The target is the iron-sulfur cluster assembly enzyme ISCU.

Its sequence: MAAAGAGRLRRAASALLLRSPRLPARELSAPARLYHKKVVDHYENPRNVGSLDKTSKNVGTGLVGAPACGDVMKLQIQVDEKGKIVDARFKTFGCGSAIASSSLATEWVKGKTVEEALTIKNTDIAKELCLPPVKLHCSMLAEDAIKAALADYKLKQEAKKDEPEKQ

The starting nanobody, numbered sequentially along the chain like the target: QVQLVESGGALVQPGGSLRLSCAASGFTIINGYLRWYRQAPGKEREWVAGMNSLTDYRSYEDSVKGRFTISRDDARNTVYLQMNSLKPEDTAVYYCNVFDESLYWGQGTQVTVSS

Backbone model:
């Protein structure tokens, strides 16, 4: 596995001394055309930014990172007693495609059951956002974040079943 | 004050070992995604190792796999990189990176592997 990959975006961060700023080229017409308008919308108007209480037994937390490009995502879901995802939040540091993929992922999981959310695939995310081939790893990271959050939630439900029964 | 401070960088002969430390203050690492990067002169910064503190999953760049180990000490709020069987190509400034609610970088520590 070679490090650094497409790291220009993350590396703008040459974060030795710097805040890790976004790619400056965003203001150019060509950069805007390189991102589909749906990516731009999610980047500029991200849905569900924030955090949930990770210690709650009804909250699942997915924390994932992409070794090659430096993207990191946290995606959290809150599940009600019927197994439905009633809230989802994310924090992502990465390129516009990574932010858009996490934003979309939170939007798509809300209202679904845990089982339904497991069926969301990176290819569905990539198709919806019209991601170019070099950005497909962003949709994969988002799928991984969803699966990690659901796995964390399921482990917490197993612990709740082990608590003493009250009869 | 939130900060990450690396230490342990040194001059070492090929085949030697070093342990790098990255002490966090102002936040706890137990919920973070922990990473080590390195940058050799004239080259781009590259990822070396990562650790998901929530799952204990660890991953490594191929050229260091089997030689380097990322770990943590929750009581000291510190991330480590144990580097064994060091080679001249491991010469670089090593940076600690932690993602929690925000993304934090250290200032770097120099490792030089040379006869």
């Amino acid at each position: 596995m070679a490090a650094a990959g497409a790291g220009r975006l993350r590396r703008a961060a040459s974060a030795l001394l710097l805040r890790s700023p976004r790619l400056p080229a965003r203001e150019l017409s060509a950069p805007a055309r390189l991102y589909h308008k749906k990516v731009v919308d999610h980047y500029e108007n991200p849905r569900n930014v924030g955090s949930l209480d990770k210690t709650s037994k009804n909250v699942g937390t997915g924390l994932v990172g992409a070794p090659a490009c430096g993207d990191v995502m946290k995606l959290q879901i809150q599940v009600d007693e019927k197994g439905k995802i009633v809230d989802a939040r994310f924090k992502t540091f990465g390129c516009g495609s990574a932010i858009a993929s996490s934003s979309l992922a939170t939007e798509w999981v809300k209202g679904k059951t845990v089982e339904e959310a497991l069926t969301i695939k990176n290819t569905d995310i990539a198709k919806e956002l019209c991601l170019p081939p070099v950005k497909l790893h962003c949709s994969m990271l988002a799928e991984d974040a969803i699966k990690a959050a659901l796995a964390d939630y399921k482990l917490k439900q197993e612990a709740k079943k082990d608590e003493p029964e009250k009869q | 004050q939130v900060q990450l401070v690396e230490s342990g960088g040194a001059l070492v002969q090929p085949g030697g070992s070093l342990r790098l430390s990255c002490a966090a203050s102002g936040f706890t690492i137990i919920n973070g995604y922990l990473r080590w990067y390195r940058q050799a002169p004239g080259k781009e910064r590259e990822w070396v190792a990562g650790m998901n503190s929530l799952t204990d999953y660890r991953s490594y760049e191929d050229s260091v796999k089997g030689r380097f180990t990322i770990s943590r000490d929750d009581a000291r709020n510190t991330v480590y990189l144990q580097m064994n069987s060091l080679k001249p190509e491991d010469t670089a400034v090593y940076y600690c990176n932690v993602f929690d609610e925000s993304l934090y970088w250290g200032q770097g520590t120099q490792v030089t592997v040379s006869s």

Everything said here about structures and binding comes from computational prediction, not from measurement.

Our first trial is G32S/S102R, and it scores far below the starting design. Binder G32 in CDR1 only grazes target L63, and S102 in CDR3 only grazes target F93. Both swaps add bulk, and the variant cannot be placed reliably on the target. Those faint contacts don't tell us why. The starting design remains our template, the best so far.

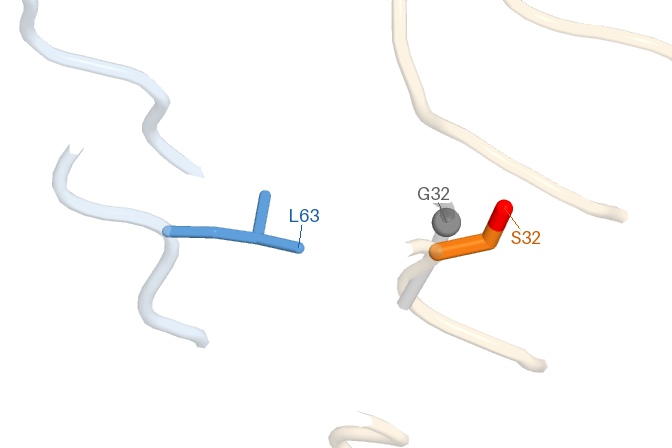
G32S beside target L63, with the old side chain in gray, the new one in orange and target residues in blue. Each close-up shows one of several predicted models, with close polar atoms joined by dashes; the description keeps to bonds found in a majority of the models.

Next comes R35E/N52F/F99I/L103V, which ranks far lower, with no dependable binding mode. In the template, binder R35 and N52 hydrogen bond to the backbone of target G70 and L63. Binder F99 rests on a strand surface formed by L63, V72, M73, K74 and F93, and binder L103 also meets F93. Changing both polar partners while shrinking both hydrophobic ones plausibly removes too much at once.

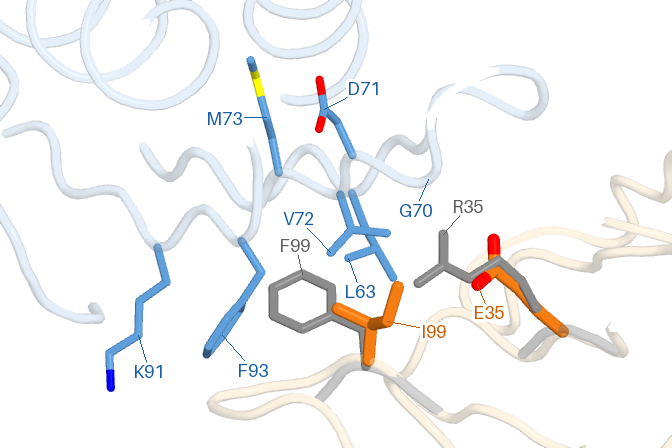
F99I and R35E laid onto the template's pose, with target residues including L63, G70, V72 and F93.

With F99W/S102E/L103V, we get a much poorer predicted binder. All these swaps lie in CDR3, around target F93. Tryptophan keeps an aromatic ring at 99 but enlarges it, glutamate brings a charge, and valine shortens the reach of 103. No trustworthy complex emerges, so a disturbed hydrophobic fit is only an inference.

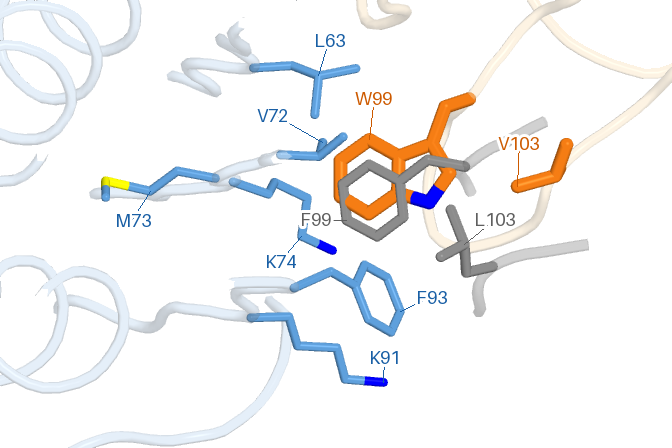
F99W and L103V with target L63, V72, M73, K74, K91 and F93.

The N31G/R35H/F99P/L103P trial is computed to be strongly unfavorable. Glycine removes the binder side chain lying against target K54, and histidine replaces the arginine that reached target G70. The prolines take away large hydrophobic groups and constrain the CDR3 backbone, which may help explain why the model finds no convincing pose.

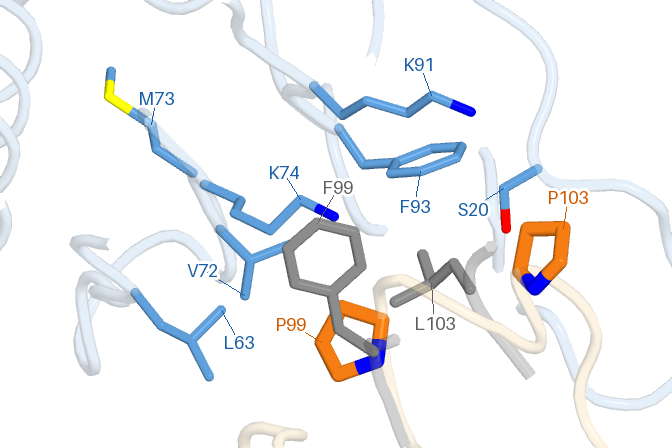
F99P and L103P laid onto the template's pose, with target residues including L63, V72 and F93.

Now take T28S/I30E/E101D/S102G, which scores above the template. Binder E101 hydrogen bonded to target S51 and formed salt bridges with K74 and K91. The shorter aspartate keeps the S51 bond and the K74 bridge, and now meets K91 through a backbone hydrogen bond. Binder G102 still just brushes target F93, while CDR1 positions 28 and 30 make no lasting contact before or after.

The pose shifts, and binder Y33 loses touch with target V64. A shorter acid next to a flexible glycine may seat CDR3 better, though we cannot credit any one swap. This variant becomes the template.

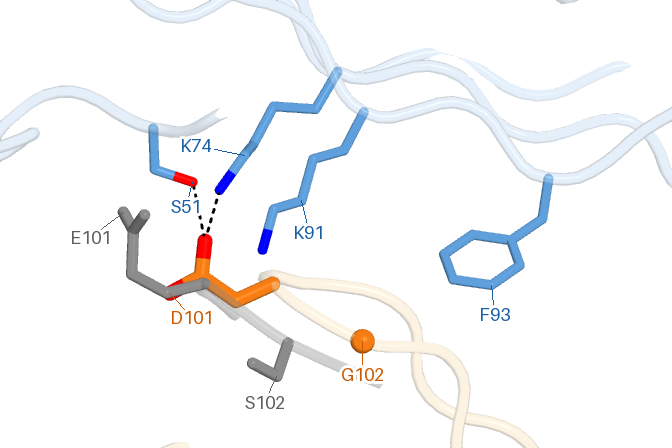
E101D and S102G with target S51, K74, K91 and F93.

From there, G32A/L103A is expected to be a much weaker binder, and its position on the target is unresolved. Alanine adds just a methyl group to CDR1 near target L63. At binder position 103, it strips away most of the leucine that lay against target F93. Lost hydrophobic contact is a reasonable suspect, but this trial does not separate the swaps.

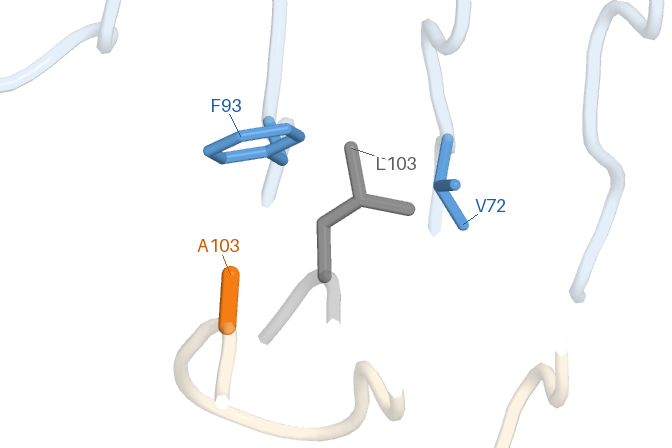
L103A with target V72 and F93.

For F99I/G102Y, the result ranks far below the template. Isoleucine is hydrophobic, but its branched shape differs from the flat ring that covered target L63, V72 and their neighbors. Tyrosine puts a large ring where the binder's glycine scarcely met target F93. With no reliable pose, there is no sign that the added ring makes up for the missing one.

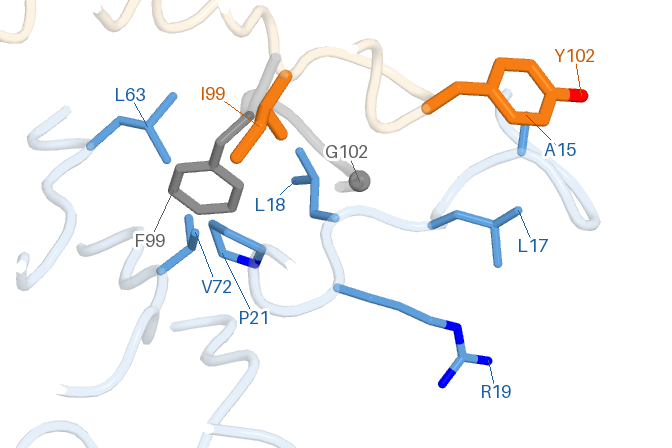
F99I and G102Y with target residues including R19, P21, L63 and V72.

The swaps N31Y/N52W/D101E/G102M give a far poorer predicted binder that the model cannot dock with any certainty. Large aromatics replace the binder asparagines that met target K54 and the L63 backbone, and methionine enlarges position 102. Glutamate at 101 already made salt bridges in the starting design, so the added bulk elsewhere seems the likelier problem.

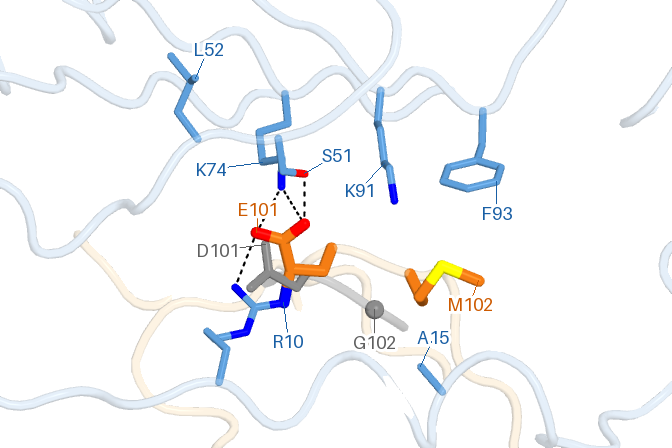
D101E and G102M with target residues including S51, K74, K91 and F93.

We turn to N31Q/N52A, which scores far below the template. Glutamine keeps the amide beside target K54 but extends it by a carbon. Alanine, in CDR2, has no side-chain group that could hydrogen bond to the backbone of target L63. The pose becomes uncertain, perhaps because that bond helps align the binder with the strand, though the swap at 31 may contribute.

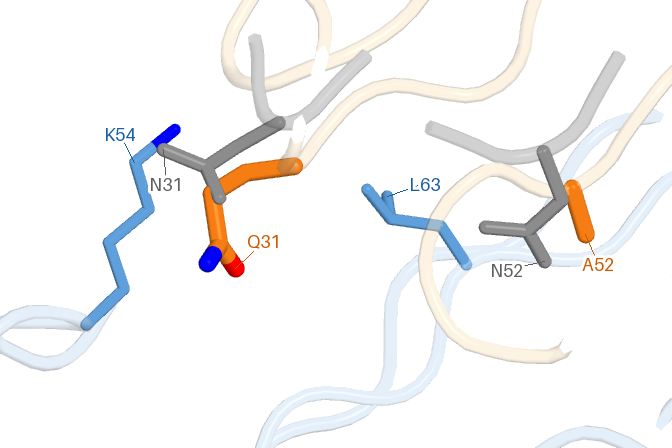
N31Q and N52A with target K54 and L63.

R35Q/F99Y is computed to be highly unfavorable, with no well-defined complex. Glutamine is shorter than the arginine that bonded to target G70, and it is uncharged. Tyrosine adds only a hydroxyl to the binder's ring at 99, but burying a hydroxyl against side chains like target L63 and V72 can be costly unless it finds a partner.

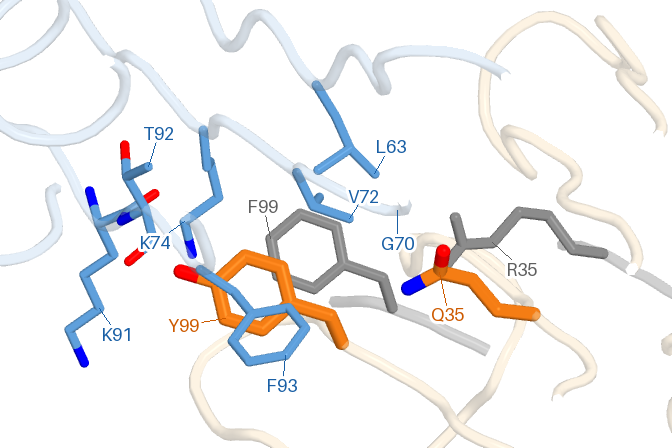
F99Y and R35Q with target residues including L63, G70, V72 and F93.

When we try Y33L/R35F/D101W/L103F, the design ranks much lower and has no credible pose. Binder Y33 in CDR1 lay across target L63, G65 and V72, and leucine gives up that ring. Aromatics arrive at the other positions, erasing the hydrogen-bonding side chain at 35 and the acid that paired with target K74. Extra hydrophobic bulk seems a poor substitute at this lysine-rich spot.

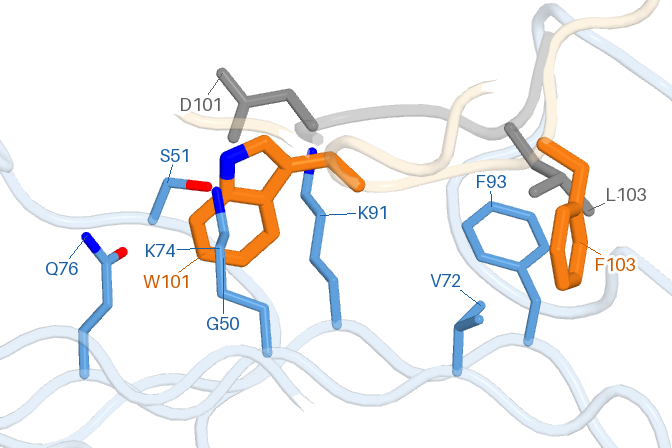
D101W and L103F laid onto the template's pose, with target residues including S51, K74, K91 and F93.

A much weaker binder is expected from L54H/G102I. Binder L54 in CDR2 sat against target L63, a natural pairing of leucines, and histidine makes it more polar. Isoleucine puts a branched side chain on the flexible CDR3 position near target F93. Either could upset the fit, and the prediction settles on no clear arrangement.

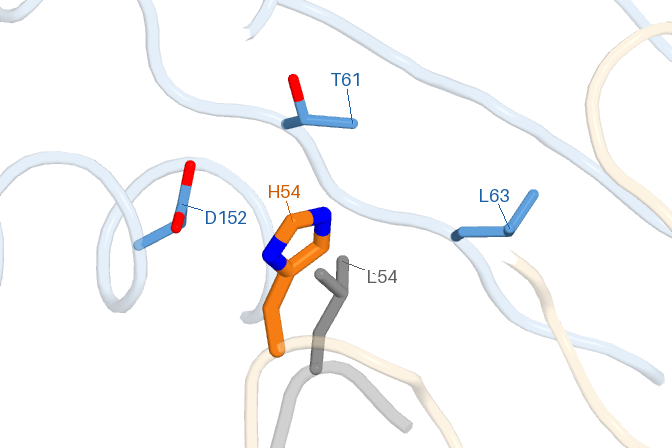
L54H with target T61, L63 and D152.

Then there is G32K/Y33L/G102W/L103F, which scores far lower than the template. The binder's glycines near target L63 and F93 become large residues, the Y33 ring leaves the target strands, and a rigid ring replaces the leucine against F93. Crowding is plausible, but without a dependable pose we cannot locate a clash.

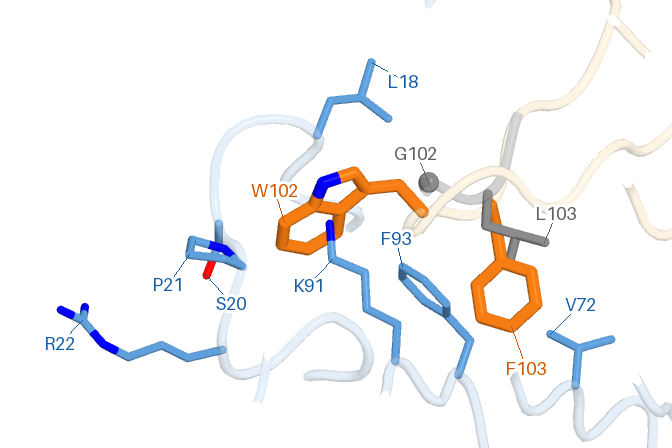
L103F and G102W laid onto the template's pose, with target residues including P21, V72, K91 and F93.

N31H/Y33P/F99L/D101N makes a far poorer predicted binder, which the model cannot position reliably. The binder loses both rings that rested on target L63 and V72, and gains a histidine beside target K54. Asparagine keeps the shape of aspartate at 101 but cannot form its salt bridge to target K74. Hydrophobic fit and charge pairing probably both suffer.

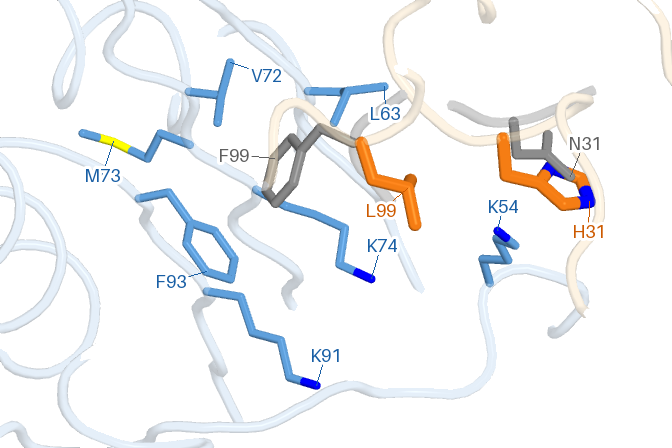
F99L and N31H laid onto the template's pose, with target residues including K54, L63, V72 and F93.

Our next trial, Y57E/S59Q in CDR2, ranks higher than the template. Binder position 57 has no persistent target contact as either tyrosine or glutamate. At 59, glutamine only skims target P67, in a helical stretch, just as serine did. The pose shifts, but these contacts do not explain the gain. We carry both swaps into the new template.

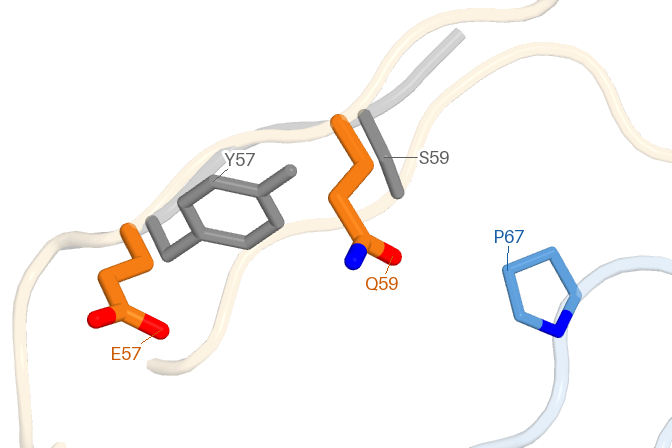
S59Q and Y57E with target P67.

On that template, D100N/L103V is computed to be very unfavorable. Binder D100 in CDR3 formed salt bridges with target K54 and K74, whereas the neutral asparagine holds no lasting contact. Valine at 103 still reaches target F93. As the pose moves, binder Q59 settles against target P67 and binder F99 loses target M73. The missing charge pairing is the most visible explanation, although the smaller valine may share the cost.

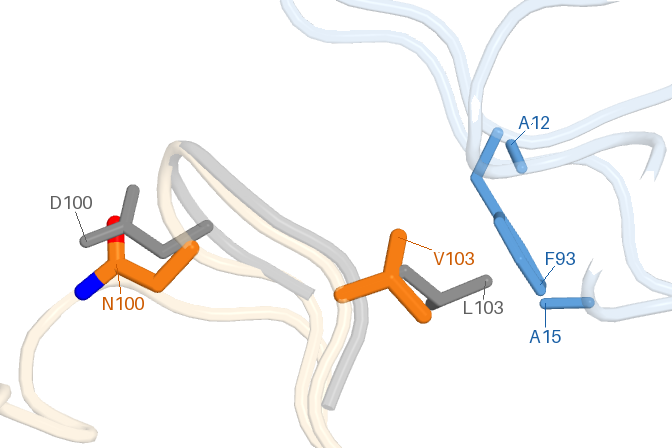
L103V and D100N, with the old binder laid onto the new pose and target A12, A15 and F93 drawn.

With Y33T/F99Y/G102M, we expect a much weaker binder, and no convincing complex appears. Threonine is far smaller than the tyrosine lying on target L63 and G65. Binder position 99, which in this template also touches target K91, gains a hydroxyl, and 102 gains a long side chain near target F93. Again, altering the binder's aromatic contacts goes with an uncertain pose, though no single swap is isolated.

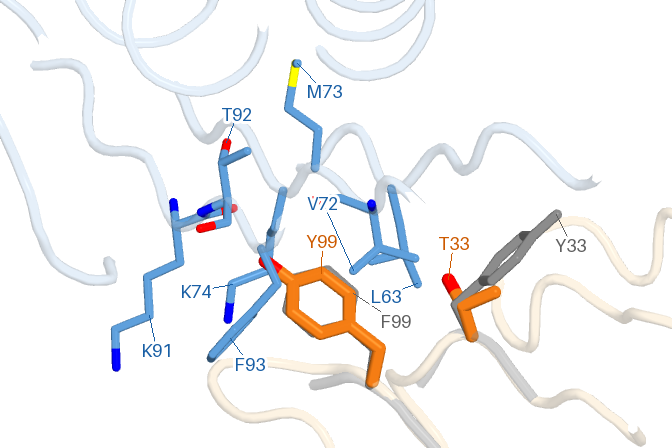
F99Y and Y33T laid onto the template's pose, with target residues including L63, V72, K91 and F93.

Now consider N31D/G32A/R35V, all in CDR1, which scores above the template. Aspartate keeps the contact that asparagine made with target K54 and adds a salt bridge. Binder A32 grazes target L63, as glycine did, so alanine can be accommodated here, pointing toward L103A as the trouble in the earlier pairing. Valine gives up the hydrogen bond to target G70 and only brushes P67.

The pose shifts: binder Y33 gains target V64 and P67, framework W47 gains target A68, and binder D100 loses its bridge to target K74. The new charge pair and the wider aromatic contact may outweigh the losses. These swaps are carried forward together.

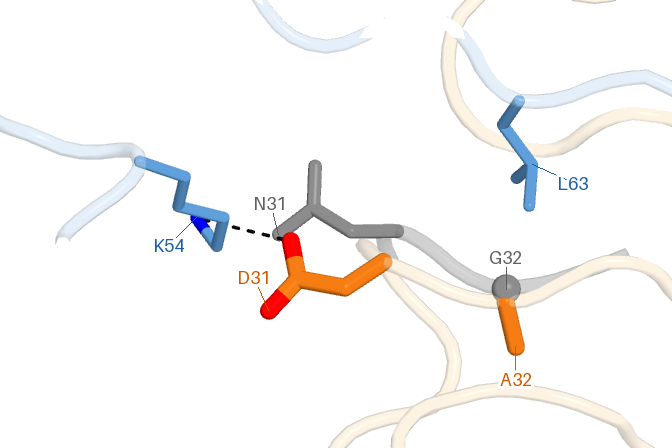
N31D and G32A, with the old binder laid onto the new pose and target K54 and L63 drawn.

That leaves the best design overall, carrying T28S/I30E/N31D/G32A/R35V/Y57E/S59Q/E101D/S102G. It ranks far higher than the starting nanobody, and its interface is predicted with confidence.

Its sequence: QVQLVESGGALVQPGGSLRLSCAASGFSIEDAYLVWYRQAPGKEREWVAGMNSLTDERQYEDSVKGRFTISRDDARNTVYLQMNSLKPEDTAVYYCNVFDDGLYWGQGTQVTVSS

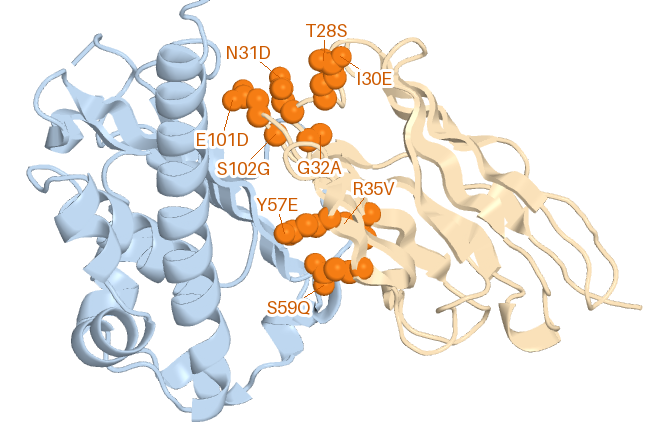
The whole final complex, with the target in pale blue, the binder in pale orange and side chains that differ from the start as orange spheres.

So what does ISCU want from a binder? The predictions favor hydrophobic cover over its strands. Binder F99 spans target L63, V72, M73, K74, K91 and F93, while binder Y33 covers target L63, V64, G65, P67 and V72. Leucines at binder 54 and 103 meet target L63 and F93, respectively, and binder N52 supplies a small amide for the L63 backbone. Around this core, binder W47 and Q59 rest against target P67, and binder W105 touches target P21.

The predictions also favor short acids facing the target's lysines. In the final design, binder D31 pairs with target K54, and binder D101 pairs with target K91 and hydrogen bonds to S51. Keeping D100 looks prudent too, while the bond from binder R35 to target G70 appears dispensable.

They disfavor replacing the binder's Y33, L54, F99, L103 or N52, neutralizing its CDR3 acids, and putting large side chains at 32 or 102. Since every trial combined several swaps, these are predicted preferences drawn from a pattern, and no position has been tested alone.